Fitting a minibinder to citrate lyase holo-[acyl-carrier protein] synthase

The binder covers a varied surface on citrate lyase holo-[acyl-carrier protein] synthase from Amphibacillus: a helix with exposed hydrophobic side chains, neighboring strands and loops, and many lysines and arginines. Every structure and outcome here is a computer prediction, with no laboratory measurement behind it.

Target: MFSNEGSQSLKAILARREERSILINHLLDQYGISVISIKLNIPGAIKNNPMLIELFDTSIAALKAVLKTSSKMIDEYNQRDLSTGPEYHGVICSLSPKEIKKRTIHFEETTSFGRLLDVDVIDPITYRSISRTELGYAMRKCYLCDQEAKVCARAQSHPIKDLYKEIEKIIKEM

Starting binder, 79 residues: SEALELLRRLLRALASYRDDDDEYDFDYLIEAAREIFPALGIDSAEADRLVSEIARAYREGSGEPSVEELFYQLLPYAQ

The two are predicted to dock like this:
Amino acid sequence: MFSNEGSQSLKAILARREERSILINHLLDQYGISVISIKLNIPGAIKNNPMLIELFDTSIAALKAVLKTSSKMIDEYNQRDLSTGPEYHGVICSLSPKEIKKRTIHFEETTSFGRLLDVDVIDPITYRSISRTELGYAMRKCYLCDQEAKVCARAQSHPIKDLYKEIEKIIKEM
Amino acid sequence: SEALELLRRLLRALASYRDDDDEYDFDYLIEAAREIFPALGIDSAEADRLVSEIARAYREGSGEPSVEELFYQLLPYAQ
């Protein structure tokens, strides 16, 4: 059962990745301006439940409040019920893609829960997500140690249960 | 076939992967490979080796093996 469920879960994740890409490219083609694409930044195969939906809704509202001071969301797709995890996609104007990305990085670094979001800002010229390093920012740190999060994730340096425990702690402190 | 479709989806996902801020996105691709390769009939030792090769290639940014190379290498298993 678990291997068949794992295969079904991972098949759904692959399919969603394609669907997400199609949506983002469609929005870029239609509007010709920045797309913001937001997911949860949580390890593991199962990515949605009522607690995660509440976390996502709260986090999106907070991020949008910060962005609203200097930018405008002119279209949005809030896809909270996906079995692969809640997603938000918006078409955002009034700031350059790089300025939007800088504000999302600041949000991630100044809120207790901003780490739990994966916030992509897609450049309408290159059709690529803007990276932290191309803007001169450090890579994100691991939830549990001082290494870069990507290094720890790729090396699987920590048991997933320890990552979940830290994430639950962050959620409770919201 | 279903096996071929799964392989194609995996390879498209790898080709579209960017080394950006989503530190767990690559982890999902690796986990997907771990599930797909046995479903293609690859034994566990060879599947582990292929997964390790993919992880090394994309972590190091070498582009080797390429998506095209992986597709032709894996195609016999998807028949």

Each candidate makes mutations in the baseline, the best binder so far, and is compared with it.

1. Problem: What does A13L do in the binder's first helix, where alanine grazes target L14 and R17? Solution: It is predicted to destabilize the complex, and the baseline stays. The binder cannot be placed reliably, so the cause is uncertain, but leucine may be too bulky here.

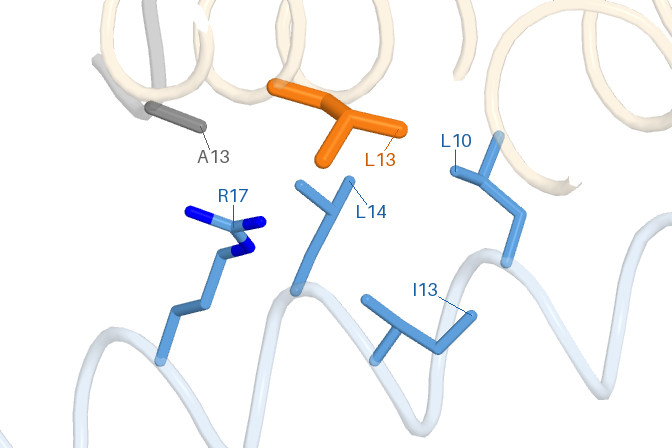
A13L beside target L10, I13, L14 and R17, with the old side chain gray, the new one orange and target residues blue. Each close-up shows one of several predicted models, with close polar atoms joined by dashes; the description keeps to bonds found in a majority of the models.

2. Problem: Binder loop residue D20 sits near the like-charged target D120 and makes a backbone hydrogen bond to target K150. What follows from D20E? Solution: Predicted affinity is about level, so aspartate remains. Glutamate pairs with target R128 and touches S131, but binder D19 loses its salt bridge to target K150, perhaps canceling the gain.

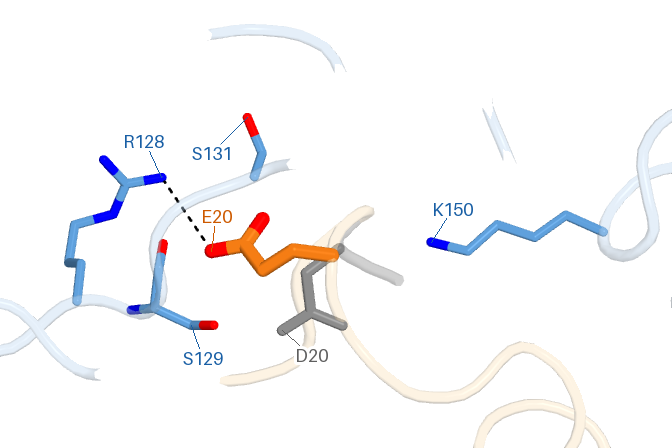
D20E with target R128, S129, S131 and K150.

3. Problem: How does D22H fare, replacing a loop aspartate that pairs with target K39 but lies against the acidic D118? Solution: Little change in affinity is expected, and the mutation is dropped. Histidine hydrogen-bonds to target N41 and still touches D118. Giving up both an attraction and a repulsion may be an even trade.

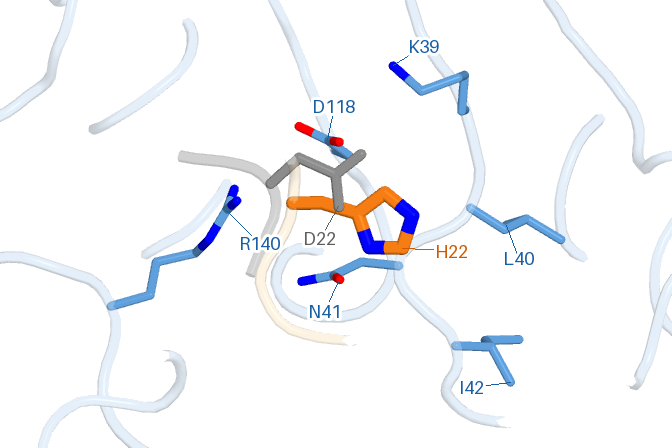
D22H among target K39, N41, D118 and R140.

4. Problem: In the first helix, binder R9 rests on target L14, A15 and E18, forming a salt bridge with the last. What happens with R9N? Solution: It is expected to reduce affinity and is discarded. No trustworthy pose emerges, though short, neutral asparagine probably cannot replace arginine's reach and charge.

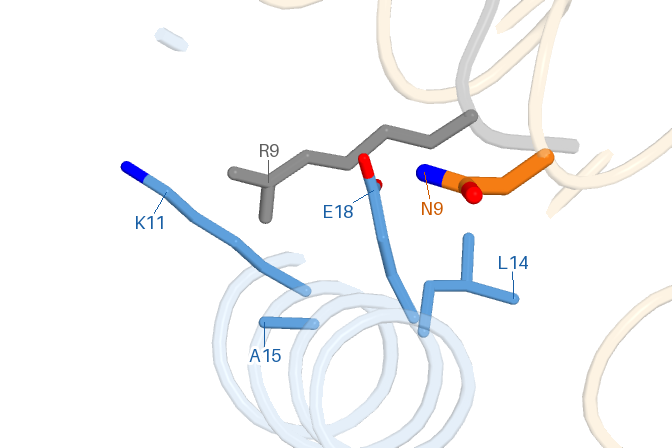
R9N facing target K11, L14, A15 and E18.

5. Problem: What is the effect of E23D in the second helix, where glutamate hydrogen-bonds to target N41, pairs with R140 and contacts A149, K150 and A153? Solution: The complex is predicted to be about as stable, and glutamate stays. Aspartate keeps the links to target N41, R140 and A149, suggesting that either acid can serve.

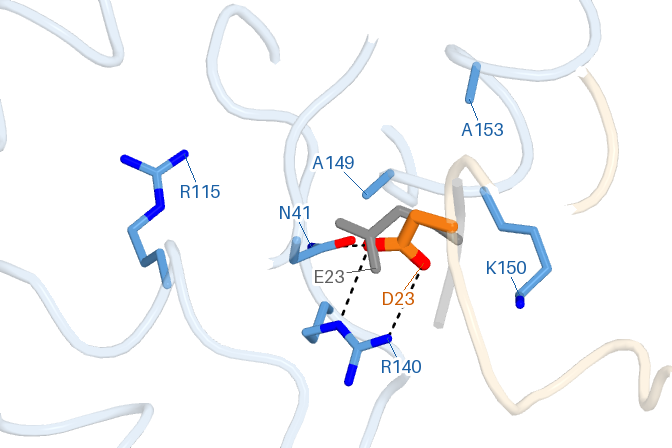
E23D with target N41, R115, R140, A149, K150 and A153.

6. Problem: Binder D25, in the second helix, forms a salt bridge with target R17. What does D25E bring? Solution: It is predicted to stabilize the complex and enters the baseline. The bridge persists, while binder A13 and S16 gain hydrogen bonds to target R17 and binder L10 meets target L14. The longer acid may let the first helix settle better, although those hydrogen bonds also appear in candidate 5 without benefit.

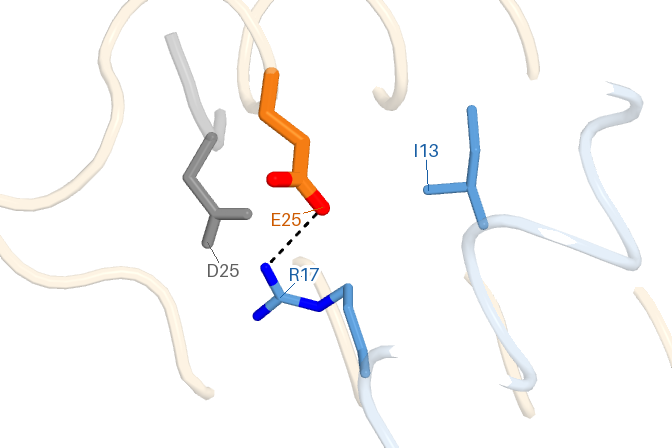
D25E next to target I13 and R17.

7. Problem: How do Y24F and D27A act together in the second helix? The tyrosine lies against target N41, I42, P43, Y143 and A153, while the aspartate touches A153 and hydrogen-bonds to the R154 backbone. Solution: The pair is expected to enhance affinity, and both are carried forward. Phenylalanine keeps the ring's contacts and adds target L163, while alanine still touches A153. Shedding polar groups may suit this largely hydrophobic patch, but neither mutation can be credited alone.

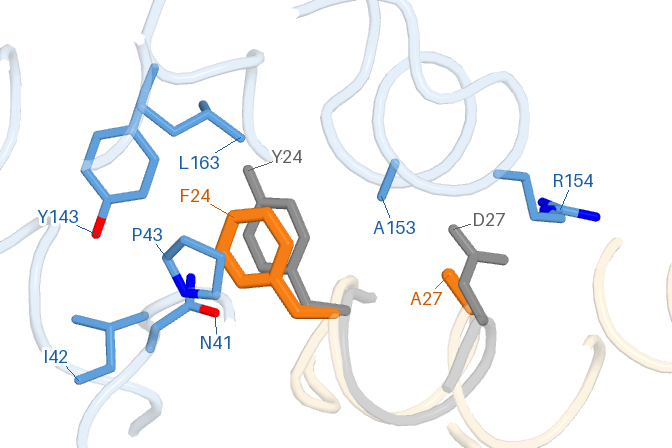
Y24F and D27A with target N41, I42, P43, Y143, A153, R154 and L163.

8. Problem: What comes of Y17F with D22F in the binder's loop? The tyrosine skims target R17 and K150, and the aspartate now pairs with target K47 and makes a backbone hydrogen bond to D118. Solution: Predicted stability hardly moves, so neither is kept. Binder F17 leans on target R17, and binder F22 on target A149, K150 and A153. New packing may offset lost polar contacts.

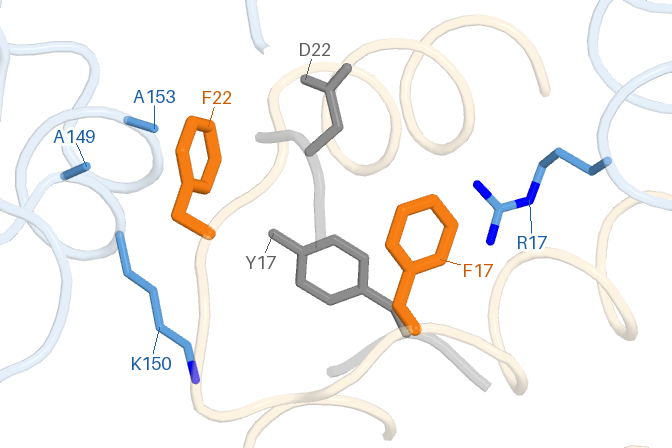
Y17F and D22F with target R17, A149, K150 and A153, the old binder overlaid on the new pose.

9. Problem: Binder A13 now rests against target R17 and hydrogen-bonds to it through the backbone. What does A13I change? Solution: It is predicted to destabilize the complex greatly, so alanine stays. Isoleucine touches target L14 and R17, but the hydrogen bonds from binder positions 13 and 16 to that arginine vanish. As with leucine, the likely trouble is bulk between closely spaced helices.

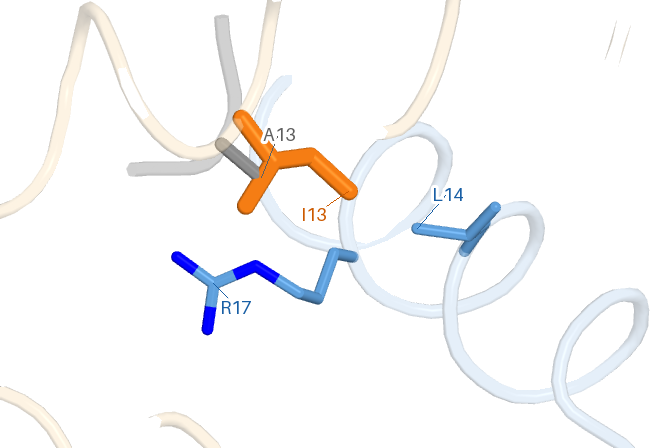
A13I beside target L14 and R17.

10. Problem: What about S16I with A27R, replacing a first-helix serine that hydrogen-bonds to target R17 and a second-helix alanine that touches target A153? Solution: Together they are expected to reduce affinity and are set aside. Isoleucine finds no lasting partner, while arginine reaches target Q156 and I160. The missing hydrogen bond could be responsible, as could added positive charge near target R154.

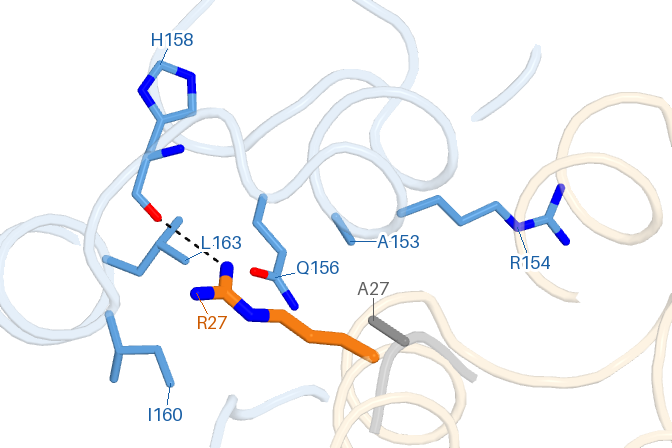
A27R among target A153, R154, Q156 and I160.

11. Problem: In this baseline, binder D20 pairs with target K101 and R132, touches S131, and hydrogen-bonds with R132 and R140. How does D20S compare? Solution: The mutation is predicted to destabilize the complex and is dropped. Serine makes only a backbone hydrogen bond to target K150. Since glutamate was tolerated earlier, negative charge is probably what counts.

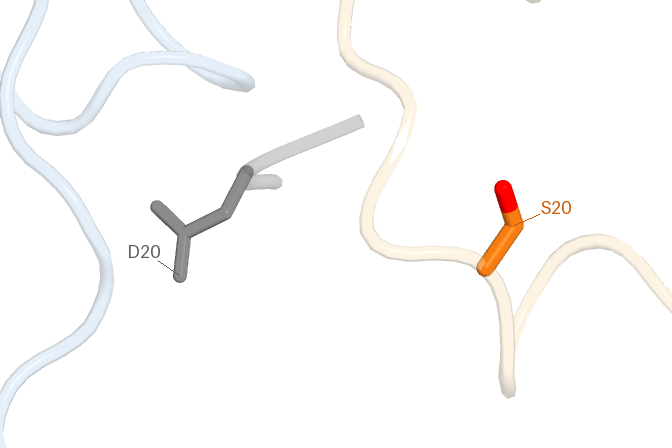
D20S with the old binder overlaid on the new pose and no target residue near enough to draw.

12. Problem: At the binder's N-terminal end, E2 forms a salt bridge with target K11. What results from E2Y? Solution: Tyrosine is expected to reduce affinity, leaving the baseline in place. It has no consistent target contact, and binder A13 and S16 lose their hydrogen bonds to target R17. Removing the charge pair may loosen the first helix.

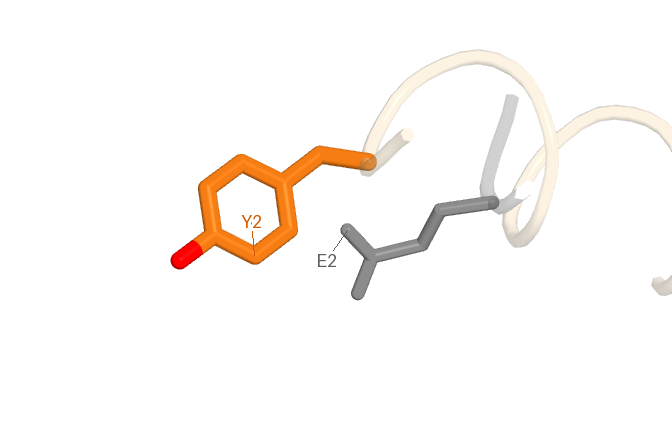
E2Y with the old binder overlaid on the new pose and no target residue within drawing range.

13. Problem: Binder A55, in the third helix, touches target R154. What does A55E do there? Solution: It is expected to enhance affinity and joins the baseline. Glutamate keeps the contact and adds a salt bridge, the likely source of the gain. Binder Y58 also picks up a backbone hydrogen bond to target K150, though binder A13 loses contact with target R17.

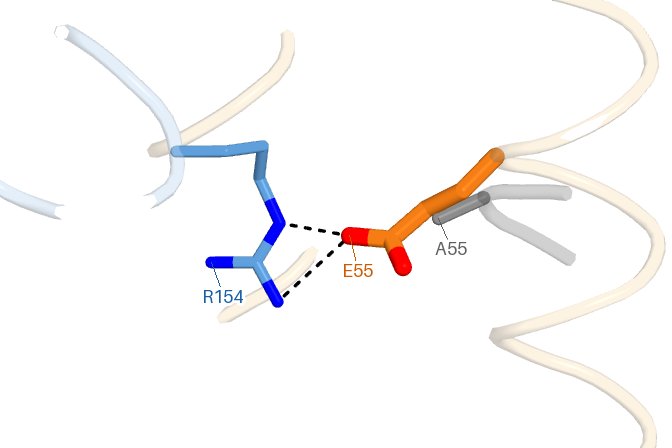
A55E beside target R154.

14. Problem: How do R9Y and E23L fare together? Binder R9 touches target L14 and pairs with E18, while binder E23 pairs with target R115 and R140, hydrogen-bonds to N41 and contacts A149, K150 and A153. Solution: They are predicted to destabilize the complex severely, and neither is kept. The pose is too uncertain to read. Losing salt bridges at two separate sites is a plausible cause, but the blame cannot be divided.

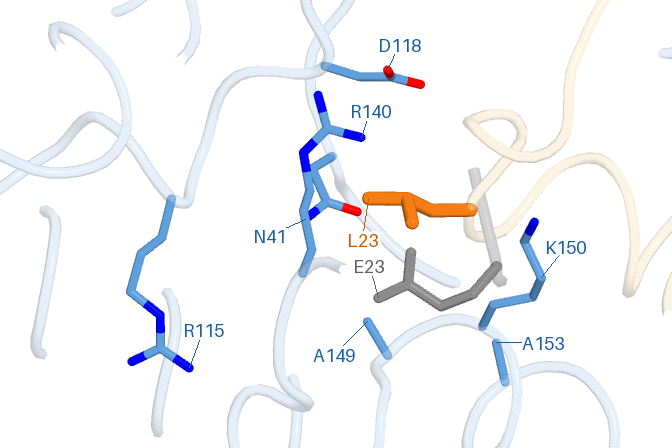
E23L among target N41, R115, R140, A149, K150 and A153.

15. Problem: Binder P76, in the fourth helix, has no regular contact with the target. What is the effect of P76E? Solution: It is expected to reduce affinity, so proline remains. Glutamate also finds no partner, and binder R59 loses its packing against target K150. The contacts do not really explain this result.

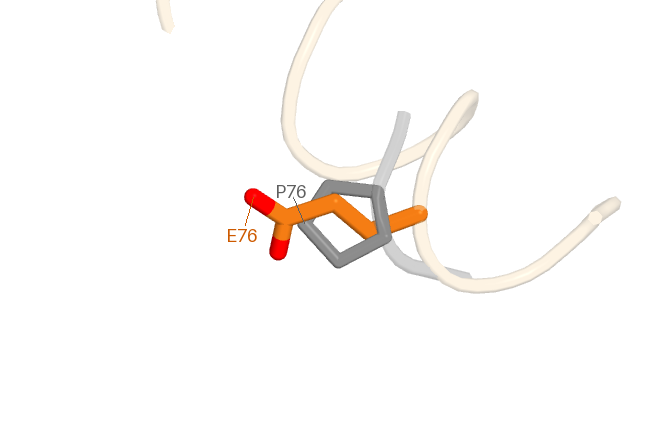
P76E, with no target residue close enough to show.

16. Problem: What do Y17F and D21S do in the loop, where tyrosine now touches and hydrogen-bonds to target R17, and aspartate lies near the acidic target D118 and D120? Solution: Affinity is predicted to stay much the same, and the baseline stands. Phenylalanine keeps the packing without the hydrogen bond, and serine makes a backbone hydrogen bond to target R140. Relieved repulsion may balance the loss.

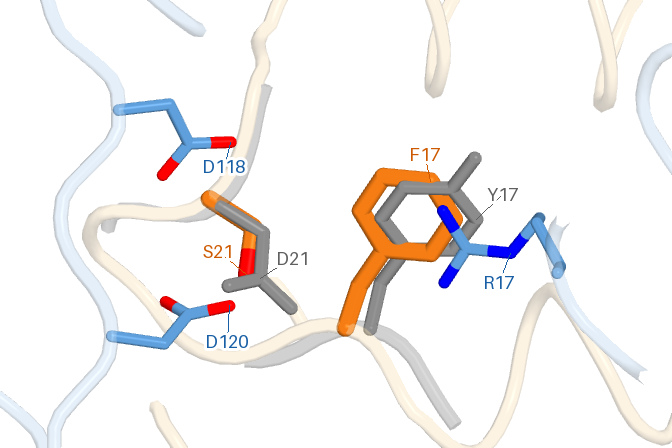
Y17F and D21S with target R17, D118 and D120.

The best design comes from candidate 13 and carries Y24F, D25E, D27A and A55E. It is expected to have much higher affinity than the starting binder, and its interface is modelled with confidence.

Final binder: SEALELLRRLLRALASYRDDDDEFEFAYLIEAAREIFPALGIDSAEADRLVSEIERAYREGSGEPSVEELFYQLLPYAQ

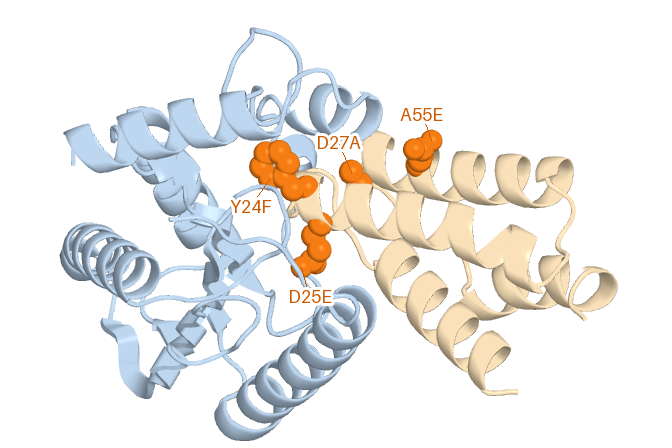
The final complex, with the target pale blue, the binder pale orange and side chains that differ from the start as orange spheres.

Against this target, the predictions favor acids that meet its basic side chains: binder E25 for target R17, binder E55 for target R154, and aspartate or glutamate at binder positions 20 and 23, which in the final design pair with target K101 and with R115 and R140, respectively. They also favor keeping binder E2 and R9, the latter opposite target E18. For packing, they prefer binder F24 against target I42, P43 and Y143, together with a small A27, while binder L6, L10, Y28 and L29 cover the patch formed by target L10, I13 and L14.

The loop looks more forgiving at binder positions 17, 21 and 22. The changes to avoid, by these predictions, are a bulky side chain at binder position 13, loss of charge at 2, 9 or 20, the S16I and A27R pair, the R9Y and E23L pair, and P76E.